Researcher: The site on archaemetzincin, a zinc metalloprotease, is a groove where exposed backbone and a polar histidine cluster lie beside greasy patches. How does an antibody Fv satisfy both kinds of chemistry?

The target: MGNNLALIATFGVDDFTGTTLSEAVDVLKEKFHLKGEYFGNFSPPLLNARDGQFYADAMLFHLTKIKPPSAVAILGITPYDIYSDGLNFVFGVASPHYRAAVVSYARLLTPDRELFISRVRKEVTHEMGHVFGLEHCTTPGCVMNFSNSLYEVDLKSENFCDRCRKKLEETLRGLGVI

The starting binder: VH: QVQLQESGPGLVKPSETLSLTCTVSGGSISSSSSSWGWIRQPPGKGLEWIGSIFFGETPFYNPSLKSRVTISVDTSKNQFSLKMNSMTAADTAVYYCARLPSPLIWPSGGNENSLKNYWGQGTLVTVSS VL: QSALTQPPSVSGAPGQRVAISCTGSSANSGDLSTVHWYQQLPRTAPKLLIYGNVFRPSGVPDRFSGSQSGTSASLVITGLQPEDEADYFCQSSDYSLGSRVFGTGTKVTVL

Structure prediction before any mutation:
């Protein structure tokens, strides 16, 4: 009880930021029993930025410098396309060590509002699952399935399988969140 | 592209300190998000991770070696180094430096298109009286 | 931290399928953390072959594949070729602790 604060920061904003923040807050509450609070907007770090993309790891490290001890976790959200080492792009990056994650919705955008919301919820749930120590899972439909395309994102559910859910609950109890 | 080269003594006396240096060329050690590490391989045996350093701030060590290992970075020389105290005959091995995938950050999405795992050629260190 | 167990050797004729297991346990859950695979040709440094359980770096033939379930990971080589004769090591990474452990190694012999 009382150790349930998760901060949300943005690296840039656009017309979809409001919806994305609202869904991230809901996911943090529904899936993780965390109170999501908006921290502020930051300029994306320029370290290793390349044509059309920011470096996801640099955004994550920025979050580690600003996360206060009172927050269990910090989530970065960006409208910009991002990459990580050796990948042409990523939907997000996470670190259980730092209790931090970054999600980009640049590639999740679609004219279908409900599909966009579904994708955002899946990616936020997935990255925050990593923040609390879950690894990629092969159980069909589990949100912790690895996805390297929108097709794969759209195929999985936004829910943890029983094994992942139990692991998550054990971790959250250990932290005093639940 | 990025190349790593180990340097240091090939012979160390028992109880003395091993000091090895890895020189990185073709890229900057300080601007990389990758893990810079030391791995050893006793002759005819398997690989053992010694430790690694990430962004020059966060050294991580094999728990079985932690008490006698120090990894450090010199960004002005684009080098990282290993010191290992209290060497014994059991520490005789080929020592590799390497750039390894980050152990701290878990990426999601995308297809691999340029990941390079760089290892030096290795240097044999013999511990003998 | 547990050592990762691999069979000491496997063999196959050209064109055959071989599989290399990598078994270990992590704290509490008993599951392996994320596994990478390295290929070491004779008298050379190891080279990354599979990362993140399943992903092939650019330039690795698609006859190499990885999988992970529970306490076990597997590297499969289909269509075995003479140049695949090497030592293969799995390596587990703990993204929470930043630690790594290598498997005991498997020599693949092409008959």

Modeller: All structures and outcomes here are computational predictions about the interface, not measurements. Binder residues are marked HC or LC for heavy or light chain, unmarked residues are the target's, and numbering is sequential along each chain. Each mutant is built on and compared with the incumbent, the best design so far.

Researcher: Is HC S34K/F55I/F60K/G109H expected to increase affinity?

Modeller: No, a large decrease is expected. In the incumbent, HC S34 hydrogen-bonds to D85, HC F55 and HC F60 rest against F61 and H97, and HC G109 pairs backbones with S147. The mutant has no reliable placement, so the blame can't be divided.

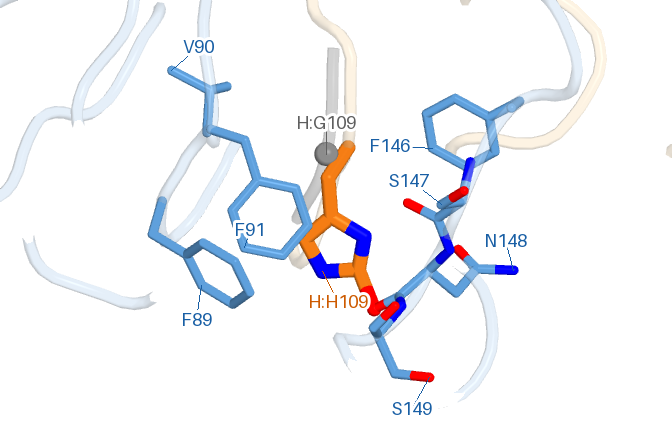
HC G109H near target F146, S147 and N148, with old side chains gray, new ones orange and target residues blue. In every panel, a dashed line is a polar contact in that particular model; some don't hold up in repeat predictions, and the text doesn't count them.

Researcher: Can HC E57G/I105W/L115I with LC S33N out-bind the incumbent?

Modeller: No, it is predicted to fall short, and its pose is uncertain. HC I105 nestles among D57, L60, F61 and V93, where tryptophan may be too bulky, but the contacts of HC L115 with G86 and LC S33 with E135 are also at stake.

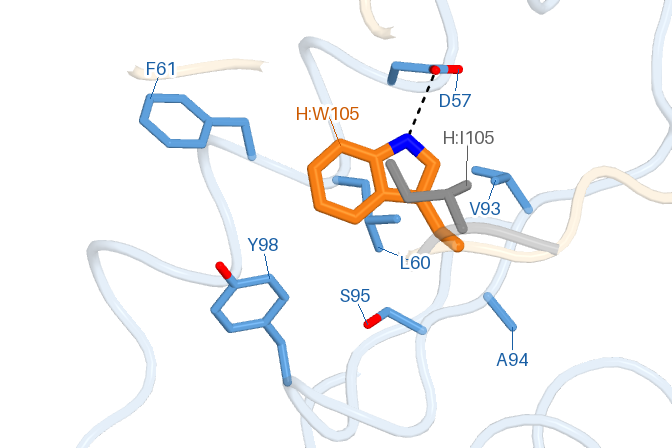
HC I105W among target D57, L60, F61 and V93.

Researcher: Does HC L104R damage the interface?

Modeller: Yes, predicted binding suffers badly. The leucine lies against H97 and Y98 while its backbone bonds to S95. Arginine yields no dependable pose, suggesting that a long, charged side chain suits this aromatic patch poorly.

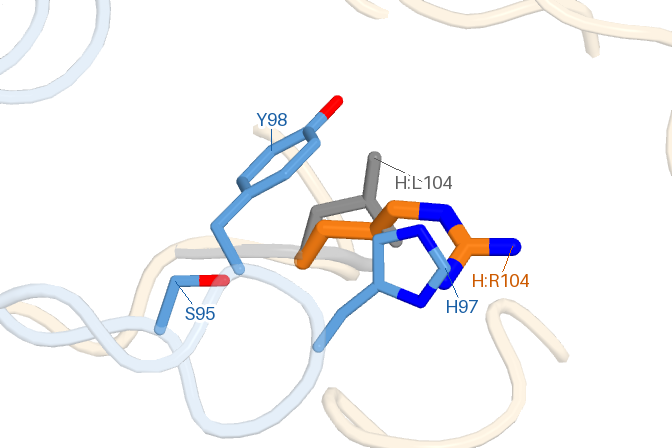
HC L104R beside target S95, H97 and Y98.

Researcher: Is HC F54L an upgrade or a downgrade?

Modeller: Neither; a sideways move is predicted. Leucine keeps the phenylalanine's contact with F61, so nonpolar bulk seems sufficient in this setting.

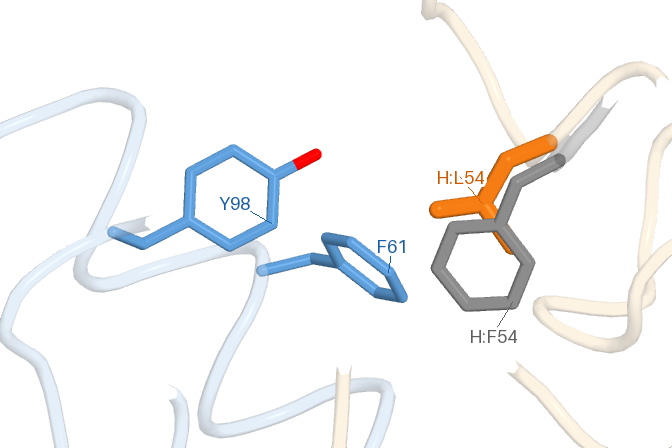
HC F54L near target F61 and Y98.

Researcher: Assess whether HC L104M/G110L with LC L32Y/Y51H damages binding.

Modeller: It does; modelled binding suffers greatly, with no settled pose. HC G110, LC L32 and LC Y51 only graze the target beforehand. Changing the well-packed HC L104 is a suspect, though it isn't isolated.

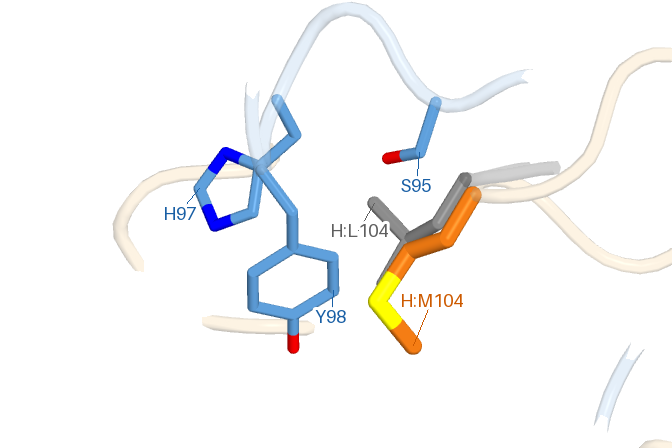
HC L104M beside target S95, H97 and Y98.

Researcher: Does HC L104G/P107Y/E112D with LC S33N lose or gain affinity?

Modeller: It loses predicted affinity and can't be placed reliably. Glycine removes the side chain that meets H97 and Y98, while tyrosine replaces a compact proline against L87. Either could matter, as could the other substitutions.

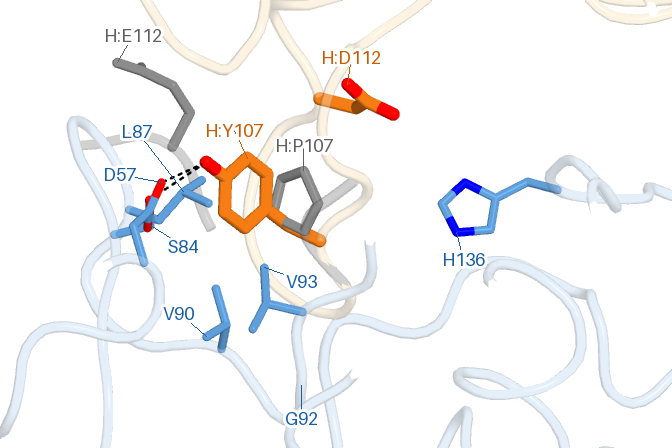
HC P107Y and HC E112D with target residues including L87, V90 and V93.

Researcher: Is HC T58I expected to increase affinity?

Modeller: Yes, an increase is expected, and it becomes the incumbent. Threonine has no lasting contact, whereas isoleucine and the nearby HC F54 now both meet Y98, plausibly burying more of its ring. HC L104 shifts from S95 and H97 toward D57 and L60.

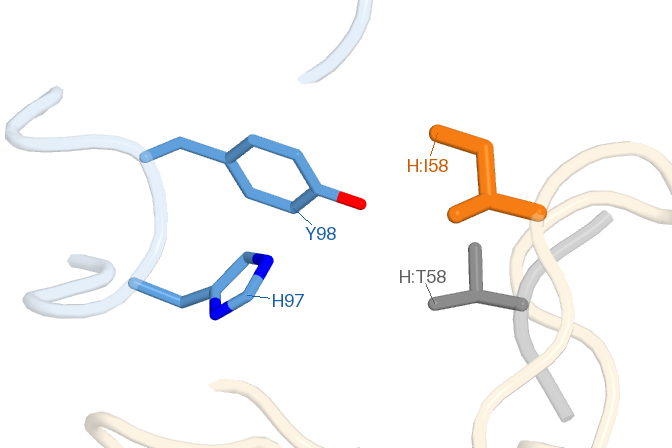
HC T58I near target H97 and Y98.

Researcher: Can HC S30T out-bind this incumbent?

Modeller: No, it falls short in the prediction. Serine brushes L47, and threonine holds no contact. HC S102 actually gains a hydrogen bond to D57, so the contacts don't explain the decline.

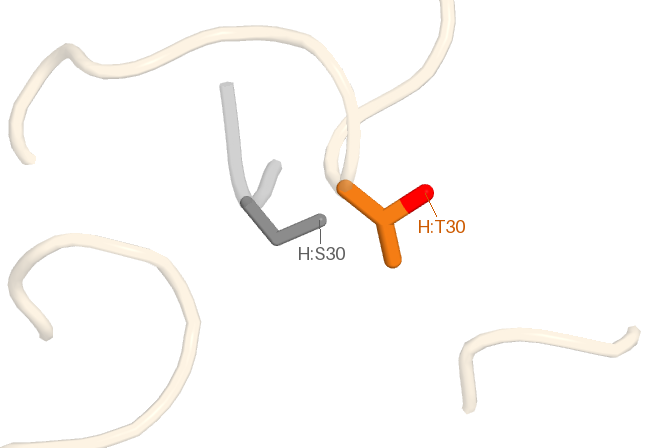
HC S30T, with no target residue close enough to draw.

Researcher: Does HC L104S damage the interface?

Modeller: Yes, predicted binding suffers severely. Leucine sits against D57 and L60 here, and serine leaves no trustworthy pose. With both small and long polar replacements faring badly, the position appears to need leucine's nonpolar bulk.

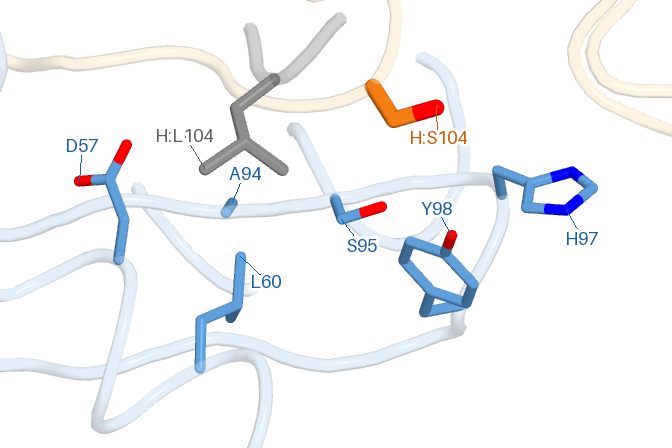
HC L104S near target D57, L60, H97 and Y98.

Researcher: Upgrade or downgrade for HC E112R?

Modeller: Neither, by prediction. Glutamate leans on L87 and N88; arginine keeps L87 and hydrogen-bonds to N148. The tolerated reversal suggests that charge matters little here.

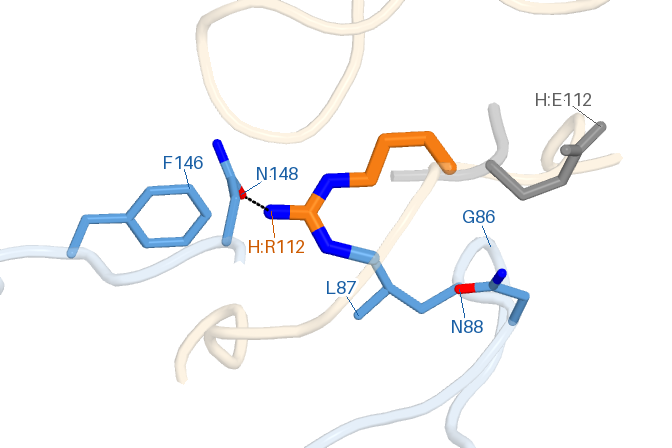
HC E112R near target L87, N88 and N148.

Researcher: Assess whether HC S30G/P107L/N111V with LC S29D damages binding.

Modeller: It doesn't; computed binding is stable, and the incumbent stays. HC L107 keeps the proline's contact with L87, though not V90 or V93. HC V111 still bonds to N88 through its backbone, which needs no particular side chain. The other positions remain peripheral.

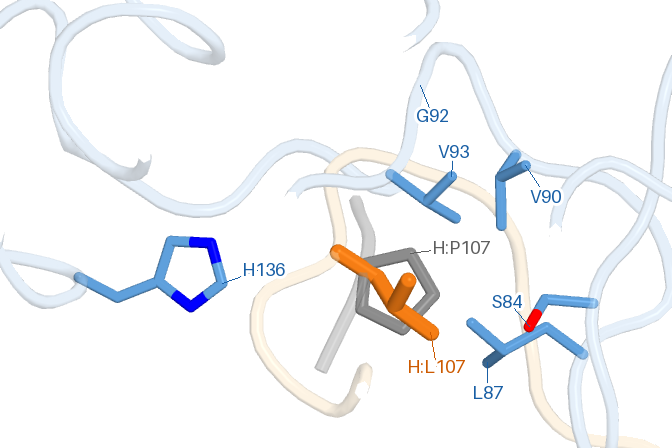
HC P107L near target L87, V90 and V93.

Researcher: Does HC F60Y/S108T/E112S/S114W lose or gain affinity?

Modeller: It loses a great deal of predicted affinity, despite new hydrogen bonds from HC Y60 to H97 and Y98 and from HC T108 to E127 and H130. HC S112 and HC W114 hardly reach the target, giving up packing on L87 and N88 and a backbone bond to G86. HC F54 and HC I58 also leave Y98. These losses may outweigh the gains.

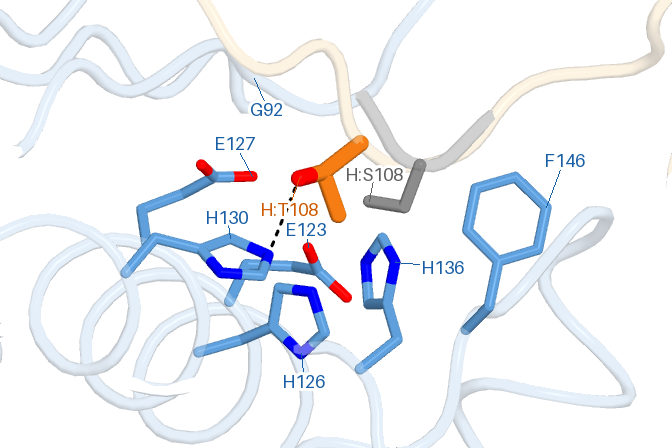
HC S108T near target H126, E127 and H130.

Researcher: Is HC W106Y/P107V/E112Y/L115Y expected to increase affinity?

Modeller: Yes, an increase is expected, making it the incumbent. The tryptophan lies on L87 and F146, whereas HC Y106 pairs backbones with A94, rests against P96 and H130, and hydrogen-bonds to E135. A ring bearing a hydroxyl plausibly suits that mixed surface. HC V107 retains L87 and V93, HC Y112 retains N88, and HC Y115 retains D85. HC L104 returns to S95 and H97, while HC I58 leaves Y98. No substitution earns the credit alone.

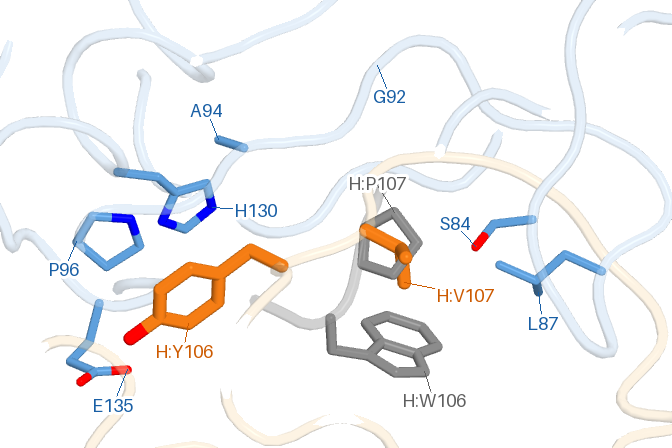
HC P107V and HC W106Y near target L87, A94, H130 and E135.

Researcher: Can HC S31H/G110L with LC F55R/S96T out-bind it?

Modeller: No, it is predicted to fall short. HC H31 and LC T96 preserve backbone bonds to N48 and H97, and LC R55 still meets F146. HC L110 adds packing on L87, F146 and N148 but forfeits the glycine's backbone pairing with F89, possibly a poor trade.

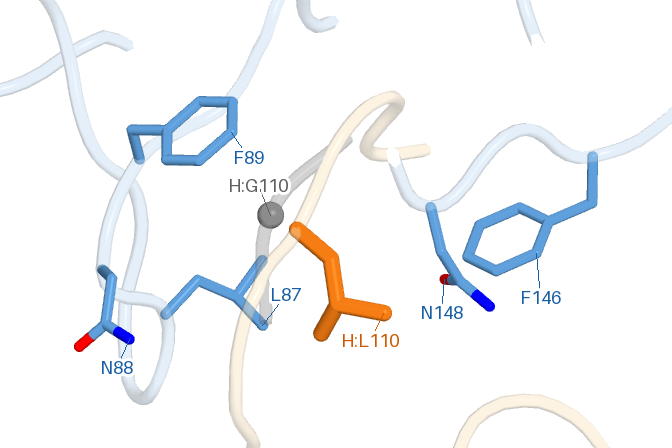
HC G110L near target L87, F89, F146 and N148.

Researcher: Does HC S31G/F54L/S114D with LC S33D damage the interface?

Modeller: Yes, binding likely suffers heavily. LC D33 replaces a hydrogen bond to E135 with a like charge, presumably repulsive, and HC Y106 loses E135 too. HC G31 and HC D114 give up backbone bonds to N48 and G86, and HC L54 this time leaves F61, as well as Y98.

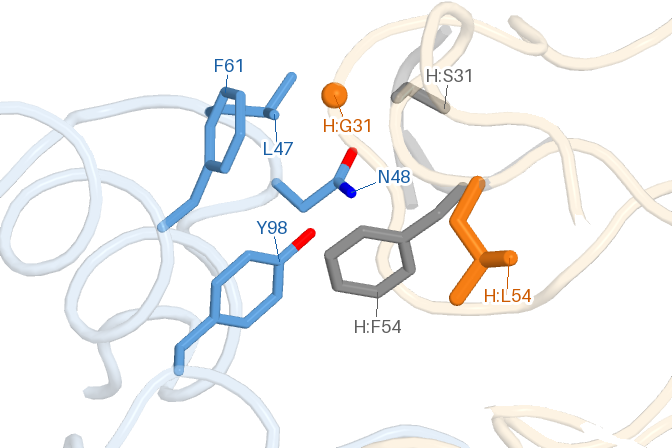
HC S31G and HC F54L near target L47, N48, F61 and Y98.

Researcher: Is HC S33P/F54L/I105L/Y106Q an upgrade or a downgrade?

Modeller: A predicted downgrade. HC P33 loses the serine's hydrogen bonds to Y55 and D57, and HC L54 only skims Y98. HC Q106 keeps A94 and H130 but drops P96 and E135. HC L105 adds contact with L60 and S95, apparently too little to compensate.

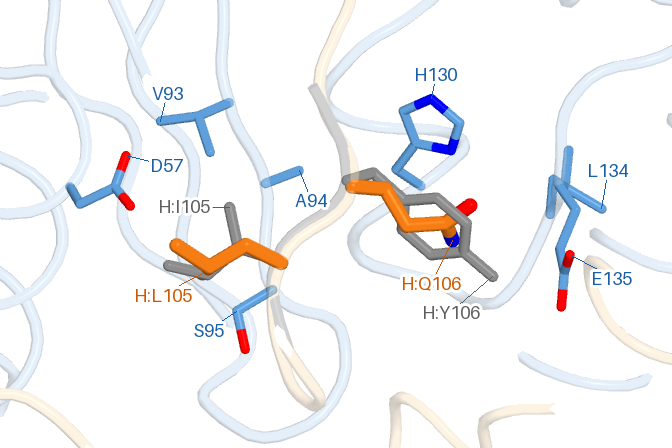
HC Y106Q and HC I105L near target D57, V93, H130 and E135.

Researcher: Which design comes out best overall?

Modeller: The one carrying HC T58I/W106Y/P107V/E112Y/L115Y, predicted to bind far better than the start, with a confidently modelled interface.

Its sequence: VH: QVQLQESGPGLVKPSETLSLTCTVSGGSISSSSSSWGWIRQPPGKGLEWIGSIFFGEIPFYNPSLKSRVTISVDTSKNQFSLKMNSMTAADTAVYYCARLPSPLIYVSGGNYNSYKNYWGQGTLVTVSS VL: QSALTQPPSVSGAPGQRVAISCTGSSANSGDLSTVHWYQQLPRTAPKLLIYGNVFRPSGVPDRFSGSQSGTSASLVITGLQPEDEADYFCQSSDYSLGSRVFGTGTKVTVL

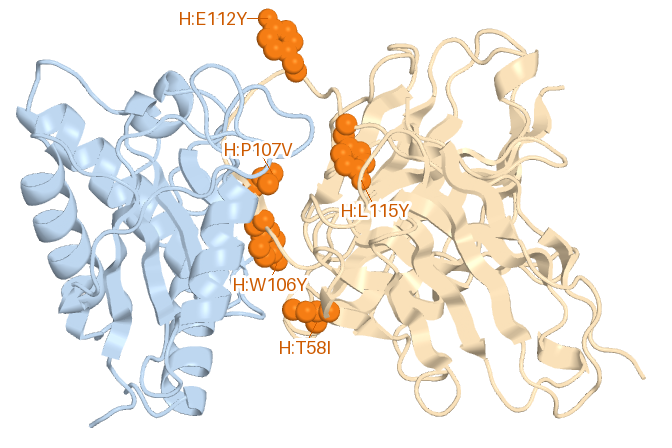
The final complex, with the target pale blue, the binder pale orange and side chains that differ from the start as orange spheres.

Researcher: What does this target want from a binder?

Modeller: The predictions favor a third heavy-chain loop that pairs its backbone along the groove, with HC S108, HC G109 and HC G110 staying small and the serine reaching H126 and E127. The clearest side-chain preference is leucine at HC 104. Beside it, the best design has branched nonpolar residues at HC 105 and HC 107 against V93, and tyrosine at HC 106 between H130 and E135.

Around that loop, they favor isoleucine at HC 58 and retain phenylalanines on F61, H97 and Y98, along with hydrogen-bonding serines at HC 33 and LC 33. HC 112 accepts either charge or a ring. Avoid polar replacements at HC 104 and, on less isolated evidence, an acid facing E135 or added bulk that costs backbone hydrogen bonds.